User: The target is the DUF3562 domain-containing protein: MADRAREDEAIHGVVERLTDDLSATRSPAEVEAAVAKAHASFTGRPVREFVPVLVERKARALLSDSRAGQ

The starting antibody Fv, with its heavy (H:) and light (L:) chains each numbered sequentially, is: VH: QVQLQESGPGLVKPSETLSLTCTVSGYSISSGSELGWIRQPPGKGLEWIGSIVYLLETYYNPSLKTRVTISVDTSKNQFSLKLSSVTAADTAVYYCARIPFIRRGGRYYSPDGFDIWGQGTMVTVSS VL: QSALTQPPSASGSPGQSVTISCTGTSSDVRNLNYVSWYQQHPGKAPKLMIYEDSKRPSGVPDRFSGSKSGNTASLTVSGLQAEDEADYYCSSESGSLAGVFGGGTKLTVL

The two are predicted to dock like this:
């Protein structure tokens, strides 16, 4: 319960940071979609503490790809 | 003081498996980081082989993916590289290196850069 | 052939500035993600000089600076000193988080 709430708060922080960082080239909706996709790719992993770190890296990489910018 | 050190045989025969170990000191592998292998053929540039985030993800260079395995032994605080079916093209200095997970403001982030490297070990593939 | 292209060499005189470029040349790295830069002296392991395009690790002098515009990153070494003579590599990630290094630039101090 508390660990899931902490993870959800961290993922919200990822969305906020990427929205700010990429505002010149990406909409908030695009950022939210990329973060959700990256987050879903870690479903079922037994260790959760560092999932938001990898979500941020993966979502940023996806949003930097010209194909994802469509 | 965090240190990484490569170990393993310096000579490997063609078609065999190159096997290297990186010993991590100064922190526990299970406490979180990205651990990578990078190689450099003599007189040439750096080539990323792959990396592992323990119990989360393993990433491999697509050109090597079918021949490479990276694994962790937490009891020895080591991570390892196996590269199968080697040829002379695999002759290189092999480095292990770390990308840290840094705690900042109640969260972790990754700077996405290898901040600590081993000294490297030369592996020659020769009959 | 690296997906990140660097000039094979660069040079400058002591006290001058030199800029080394790093350009994404494949679909996987055409719009660069975060770029890092490494310095390597002969026979030594690489040393991280720049991460996240422009940030310096502790202990790296501020005469090393990084920037990025579009698909090209740059490392600038100002106040050039003899010990700056080394190979320099840029690095970035593909969308699948596969690491990529540039081909390297040999910097000569004249």
């Amino acid at each position: 319960m508390a660990d899931r709430a902490r993870e959800d708060e961290a993922i919200h922080g990822v969305v906020e940071r990427l929205t700010d960082d990429l505002s010149a080239t990406r909409s908030p909706a695009e950022v939210e979609a990329a973060v959700a996709k990256a987050h879903a790719s870690f479903t079922g992993r037994p260790v959760r503490e560092f999932v938001p770190v990898l979500v941020e890296r993966k979502a940023r990489a996806l949003l930097s790809d010209s194909r994802a910018g469509q | 003081q965090v240190q990484l050190q490569e170990s393993g045989p310096g000579l490997v025969k063609p078609s065999e498996t190159l096997s290297l170990t990186c010993t991590v000191s100064g922190y526990s592998i299970s406490s979180g980081s990205e651990l990578g292998w990078i190689r450099q053929p003599p007189g040439k540039g750096l080539e990323w082989i792959g990396s592992i985030v323990y119990l989360l993800e393993t990433y491999y260079n697509p050109s090597l993916k079918t021949r490479v395995t990276i694994s962790v032994d937490t009891s020895k605080n080591q991570f390892s590289l196996k590269l199968s079916s080697v040829t002379a093209a695999d002759t290189a200095v092999y480095y292990c290196a770390r990308i840290p997970f840094i705690r900042r403001g109640g969260r972790y982030y990754s700077p996405d850069g290898f901040d600590i490297w081993g000294q490297g070990t030369m592996v020659t593939v020769s009959s | 052939q690296s997906a990140l292209t660097q000039p094979p060499s660069a040079s400058g005189s002591p006290g001058q500035s030199v800029t080394i470029s790093c350009t994404g040349t494949s679909s996987d790295v055409r719009n660069l993600n975060y770029v890092s830069w490494y310095q390597q002296h002969p026979g030594k392991a690489p040393k991280l000089m720049i991460y996240e395009d422009s940030k310096r690790p502790s202990g790296v002098p501020d005469r090393f600076s990084g920037s990025k515009s579009g698909n090209t990153a740059s490392l600038t070494v100002s106040g050039l000193q003899a010990e700056d003579e080394a190979d320099y590599y840029c690095s970035s990630e593909s969308g699948s988080l596969a690491g990529v290094f540039g081909g390297g630039t040999k910097l000569t101090v004249l």

Advisor: Every structure and binding outcome here is a prediction from a modeled interface, not a measurement.

User: How does G to W at position H:32 fare against the starting design?

Advisor: It is predicted to fare worse. H:G32 in CDR-H1 only grazes target F50, whereas tryptophan packs against it. That contact does not explain the loss; perhaps the loop needs glycine's small size or flexibility.

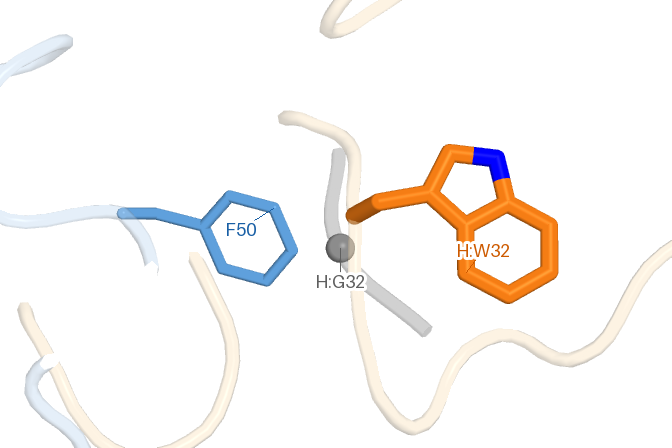
G to W at H:32 beside target F50, with the old side chain gray, the new one orange and target residues blue. Each close-up shows one of several predicted models, with close polar atoms joined by dashes; the description keeps to bonds found in a majority of the models.

User: Is S to K at position L:96 expected to keep, gain or lose binding?

Advisor: It is likely to keep it. Neither side chain makes steady target contact from this CDR-L3 position, so the charge has no evident partner. L:N33 picks up packing on target R60, to no clear benefit.

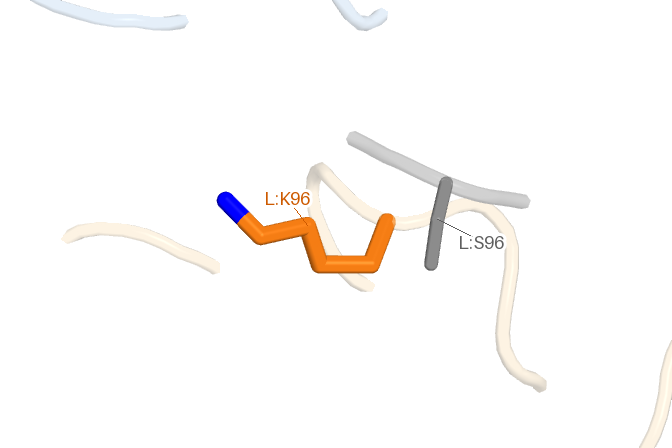
S to K at L:96, with no target residue close enough to draw.

User: What happens to binding with S to A at position L:27?

Advisor: Predicted binding stays level. The CDR-L1 serine only brushes target D65 and R67, and alanine has no lasting contact, so the hydroxyl seems dispensable.

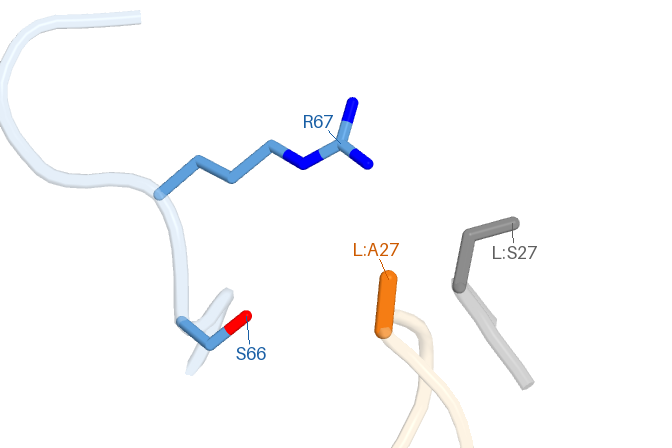
S to A at L:27 near target S66 and R67.

User: Should D to N at position H:112 be avoided?

Advisor: Not necessarily; it is predicted to be neutral. H:D112 in CDR-H3 packs and forms a salt bridge with target R57, while uncharged asparagine hardly reaches it. That bridge apparently adds little.

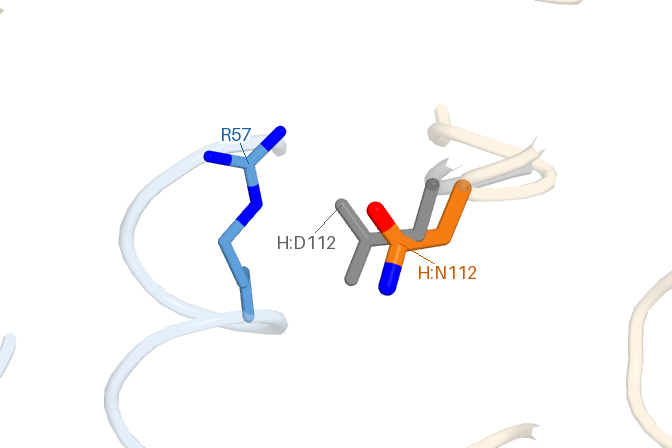
D to N at H:112 beside target R57.

User: How does S to A at position H:31 fare?

Advisor: About equally, in the prediction. Both small side chains merely skim target F50 from CDR-H1. The starting design remains the best design so far.

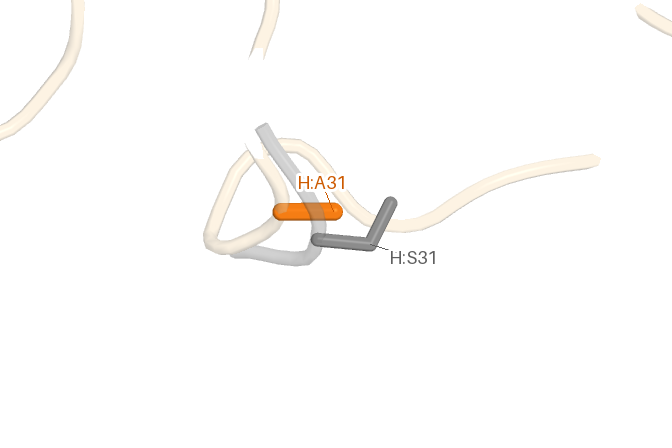
S to A at H:31, with no target residue near enough to show.

User: Does L to M at position H:56 keep, gain or lose binding?

Advisor: It is predicted to gain binding and becomes the best design so far. In CDR-H2, leucine packs on target R45, F50 and L54. Methionine packs on F42, V47, V51 and L54, retaining the backbone hydrogen bond to R45, and H:Y108 adds contact with target V53. A longer, flexible side chain plausibly fits this hydrophobic patch better.

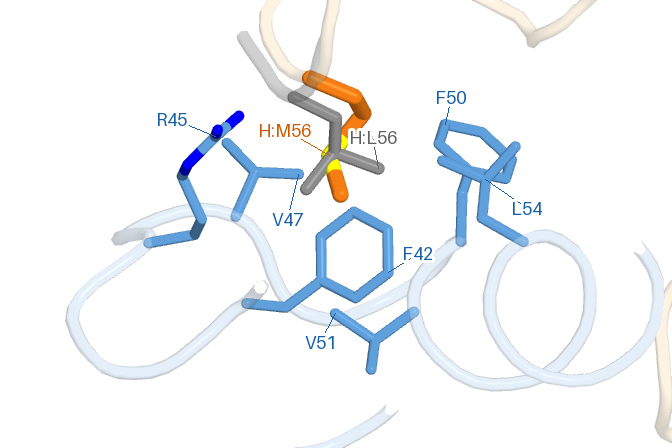
L to M at H:56 among target F42, R45, V47, F50, V51 and L54.

User: What happens with G to V at position L:95?

Advisor: Modeled binding holds steady, so the substitution is not kept. The CDR-L3 glycine lightly touches target A61, L62 and D65, while valine packs on D65. A nonpolar group may gain little against an acidic residue.

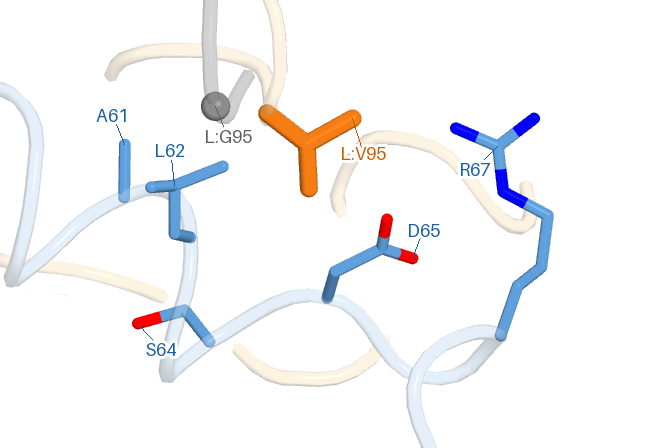
G to V at L:95 near target A61, L62, S64, D65 and R67.

User: Should L to E at position H:55 together with G to H at position L:95 be avoided?

Advisor: Not necessarily; the pair is predicted to be neutral and is not carried forward. Glutamate gives up most of leucine's CDR-H2 packing on target V47, while histidine packs on target S64 and D65. The pose shifts: H:R107 moves from target R17 to A10, H:D112 loses its R57 bridge, H:Y59 meets R57, and L:N31 hydrogen-bonds to the S64 backbone. Gains and losses may cancel.

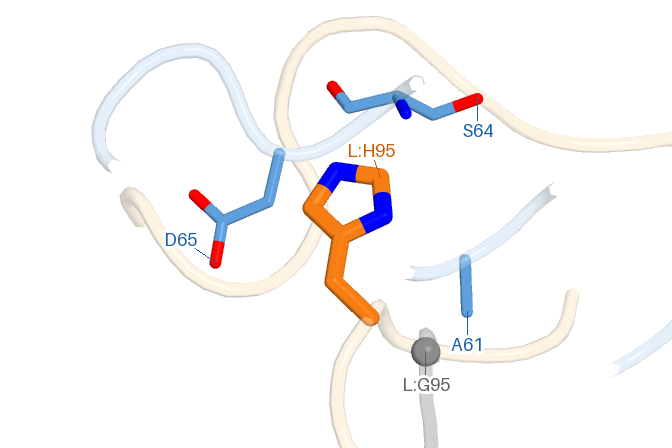
G to H at L:95 near target A61, S64 and D65, with the old binder laid onto the new pose.

User: How does Y to R at position H:59 with D to W at position L:28 fare?

Advisor: It is predicted to fare better and becomes the best design so far. L:D28 in CDR-L1 has no steady contact by this stage, whereas tryptophan packs on target S64. In CDR-H2, a tyrosine grazing target L54 becomes an arginine near the like-charged R57. H:L55 gains target P46 and L:E93 gains A61, while H:M56 trades F42, V51 and its hydrogen bond for packing on R45. The tryptophan contact looks helpful, but neither substitution can be credited alone.

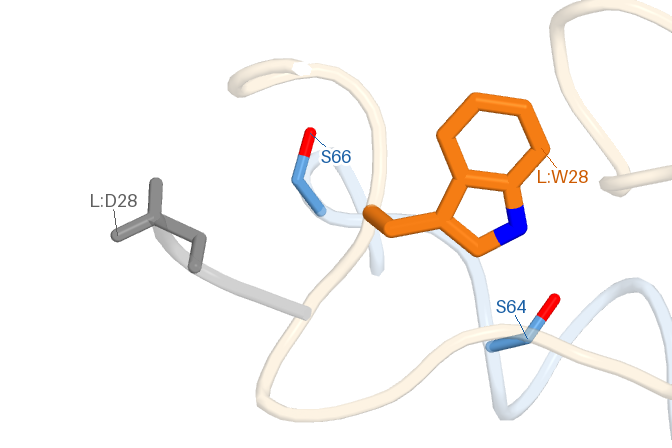
D to W at L:28 near target S64 and S66, with the old binder overlaid on the new pose.

User: Does M to I at position H:56 with D to R at position H:112 keep, gain or lose binding?

Advisor: It is predicted to lose binding. Isoleucine keeps target V47 and L54, adds F42 and F50, and swaps R45 packing for a backbone hydrogen bond. Arginine packs on target R57 as aspartate does, but with like charge. Despite gains at target E49 and K58, H:L55 loses P46, and L:G95 and L:S96 lose backbone hydrogen bonds with target A61 and D65. This design cannot separate the two substitutions.

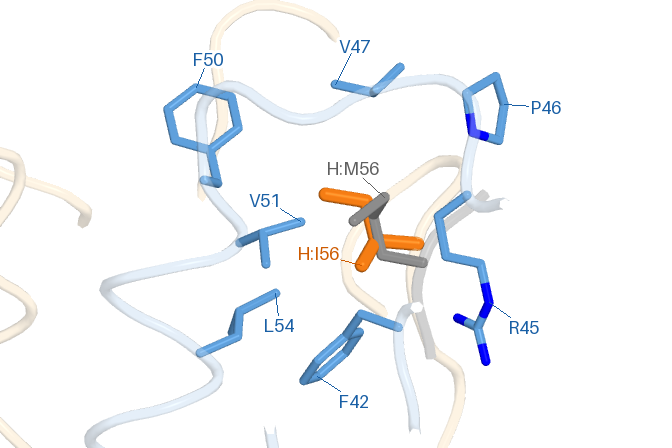
M to I at H:56 among target F42, R45, P46, V47, F50, V51 and L54.

User: What happens with D to R at position H:112 alone?

Advisor: Predicted binding improves, making this the best design so far. Arginine packs on target R57, H:R59 joins it, L:W28 hydrogen-bonds to target S64, and L:N31 packs on T25. Salt bridges from H:E34 to R57 and H:E57 to target K58 disappear. Charge does not explain the gain, though arginines can stack, and nearby glutamates may temper their repulsion. The comparison also points to isoleucine as the previous design's liability.

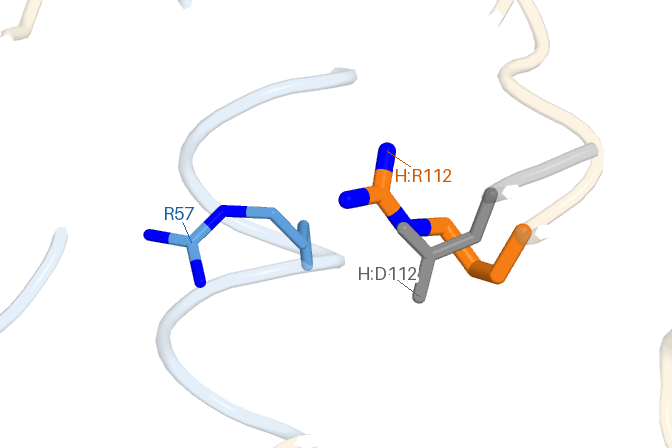
D to R at H:112 beside target R57.

User: Should N to W at position L:33 be avoided?

Advisor: Yes, predicted binding drops sharply. The CDR-L1 asparagine packs on target R60 and S64; tryptophan keeps R60 but exchanges S64 for D21. Salt bridges to target R57 and K58 return, yet H:L55, H:F101 and H:Y108 lose V47, L54 and V53, respectively. The bulky ring may pry the heavy chain off its hydrophobic patch.

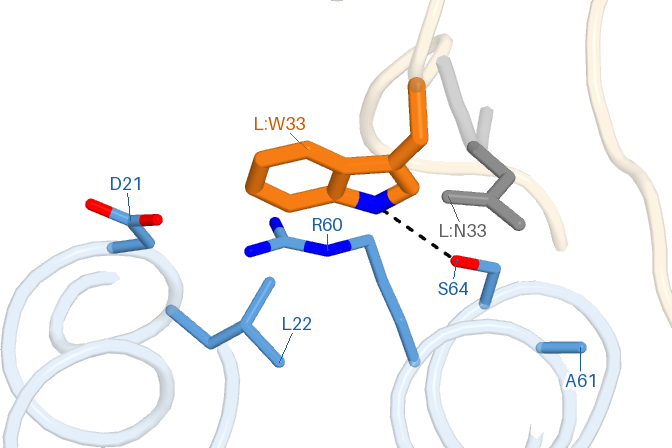
N to W at L:33 among target D21, L22, R60, A61 and S64.

User: How does S to K at position L:26 fare?

Advisor: It is predicted to fare about equally. Serine has no steady contact, and lysine only grazes target S66, suggesting this part of CDR-L1 is peripheral. H:E57 regains its bridge to target K58 without clear benefit.

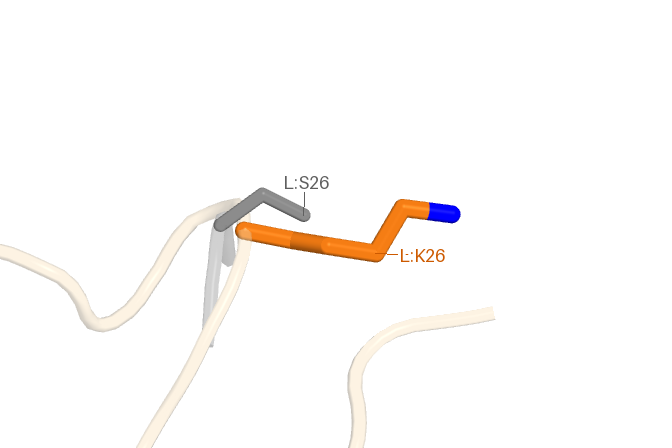
S to K at L:26, with no target residue within drawing range.

User: Does E to L at position L:93 keep, gain or lose binding?

Advisor: It is expected to lose binding. The CDR-L3 glutamate forms a salt bridge with target R57, whereas leucine packs on A61. H:R59 leaves R57, L:N33 leaves S64, and L:G95 loses its backbone bond with A61. Restored heavy-chain salt bridges do not compensate, so this acid may be well placed to balance the clustered arginines.

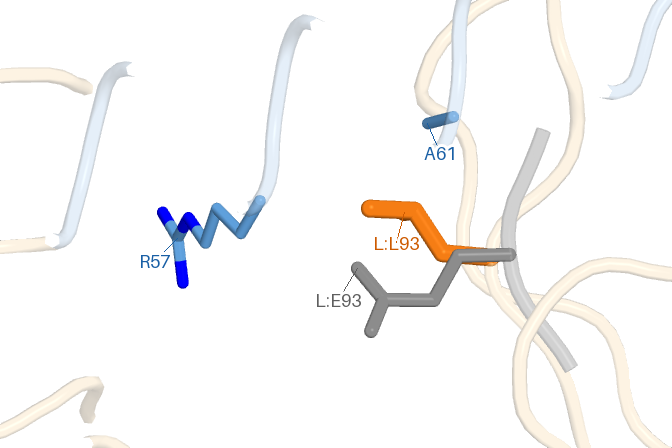
E to L at L:93 near target R57 and A61.

User: What happens with Y to L at position H:108?

Advisor: Predicted binding stays level. The CDR-H3 tyrosine hydrogen-bonds to target E49 and packs on E49, F50 and V53; leucine retains only F50 and V53. New salt bridges from H:R103 to E49 and H:R107 to target E56 may offset that and the packing lost at L54 and R26.

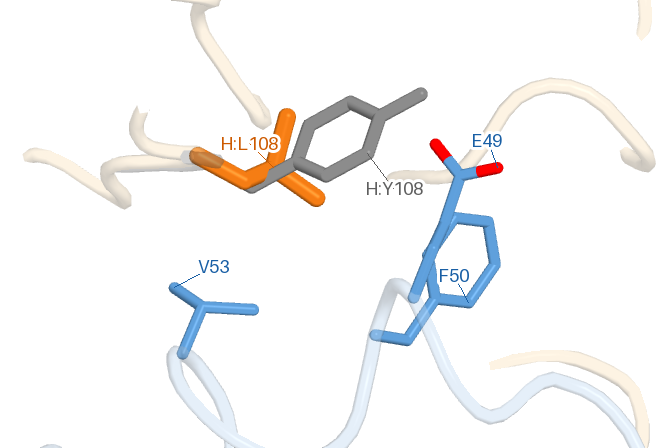
Y to L at H:108 near target E49, F50 and V53.

User: Should S to R at position H:31 with N to Y at position L:33 be avoided?

Advisor: Yes, predicted binding falls steeply. Arginine, like serine, only skims target F50, while tyrosine keeps R60 and trades S64 for L22. The pose shifts, and H:L55, H:M56 and H:F101 lose target V47, F50 and L54, respectively. The resemblance to the tryptophan design implicates bulk at L:33, though the arginine may contribute.

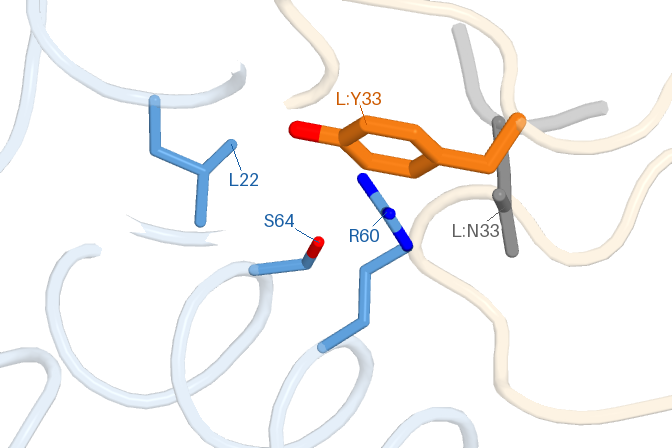
N to Y at L:33 near target L22, R60 and S64, with the old binder laid onto the new pose.

User: How does W to H at position L:28 fare?

Advisor: About equally, according to the prediction. Tryptophan packs and hydrogen-bonds with target S64, while the smaller histidine only brushes S64 and D65. L:N33 also leaves S64, but L:R30 and L:N31 form backbone hydrogen bonds with it, which may compensate.

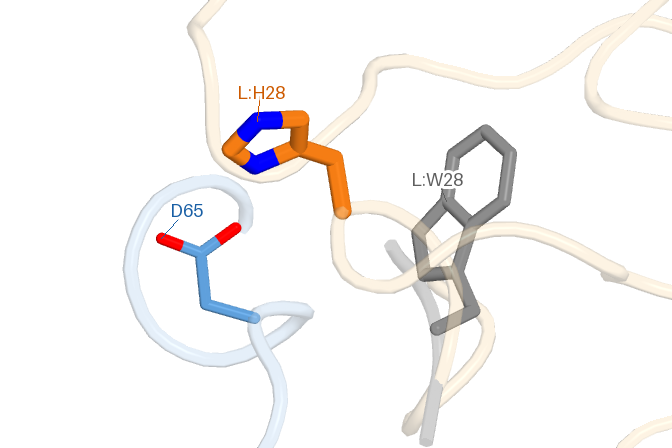
W to H at L:28 near target D65, with the old binder overlaid on the new pose.

User: Does Y to K at position H:108 keep, gain or lose binding?

Advisor: It is expected to keep it, and tyrosine stays. Lysine loses the hydrogen bond to target E49 but still packs on E49, F50 and V53, presumably through its long carbon chain. L:R30 loses target R26 at no evident cost.

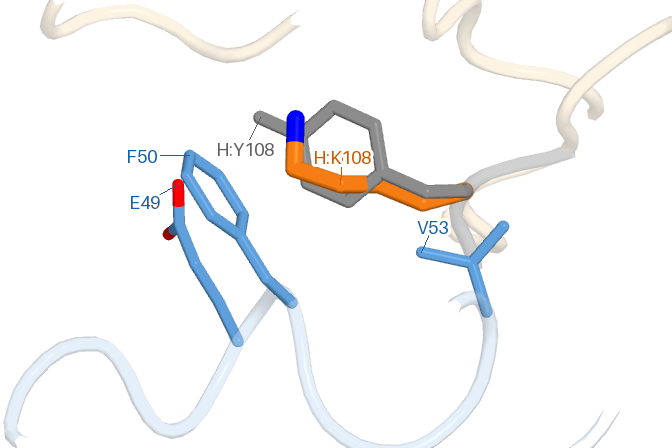
Y to K at H:108 near target E49, F50 and V53.

User: Which design is best overall, and what does this target want?

Advisor: The best design carries H:M56, H:R59, H:R112 and L:W28, and is predicted to bind far better than the start, with a confidently modeled interface: VH: QVQLQESGPGLVKPSETLSLTCTVSGYSISSGSELGWIRQPPGKGLEWIGSIVYLMETRYNPSLKTRVTISVDTSKNQFSLKLSSVTAADTAVYYCARIPFIRRGGRYYSPRGFDIWGQGTMVTVSS VL: QSALTQPPSASGSPGQSVTISCTGTSSWVRNLNYVSWYQQHPGKAPKLMIYEDSKRPSGVPDRFSGSKSGNTASLTVSGLQAEDEADYYCSSESGSLAGVFGGGTKLTVL

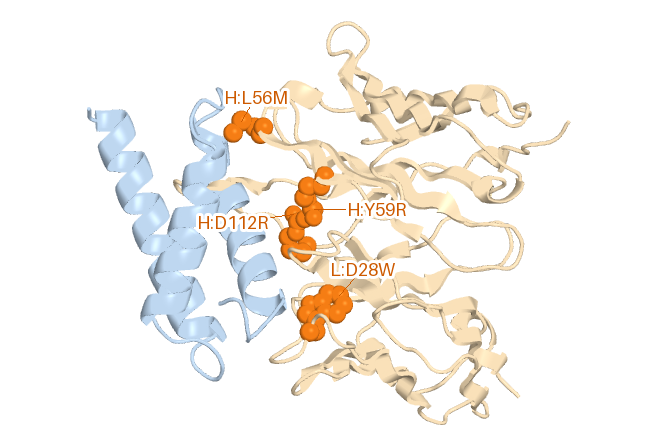
The final complex, with the target pale blue, the binder pale orange and side chains that differ from the start as orange spheres.

The predictions favor hydrophobic coverage of target V47, F50, V53 and L54 by H:V53, H:L55, H:M56, H:F101 and H:Y108. Methionine outperforms leucine and isoleucine at H:56, while tyrosine, leucine and lysine all serve at H:108, where packing seems to matter more than the hydroxyl.

Around target R57, they favor an acid at L:93 and, despite the like charge, arginine at H:112. H:R59 packs there too, though its own contribution is unresolved.

Along target R60 to D65, they favor the compact asparagine at L:33, with tryptophan or histidine at L:28 and hydrogen bonds from L:G95 and L:S96 completing the contact. They argue against large aromatics at L:33, tryptophan at H:32 and leucine at L:93, and show little to gain from the peripheral substitutions at L:26 and L:27.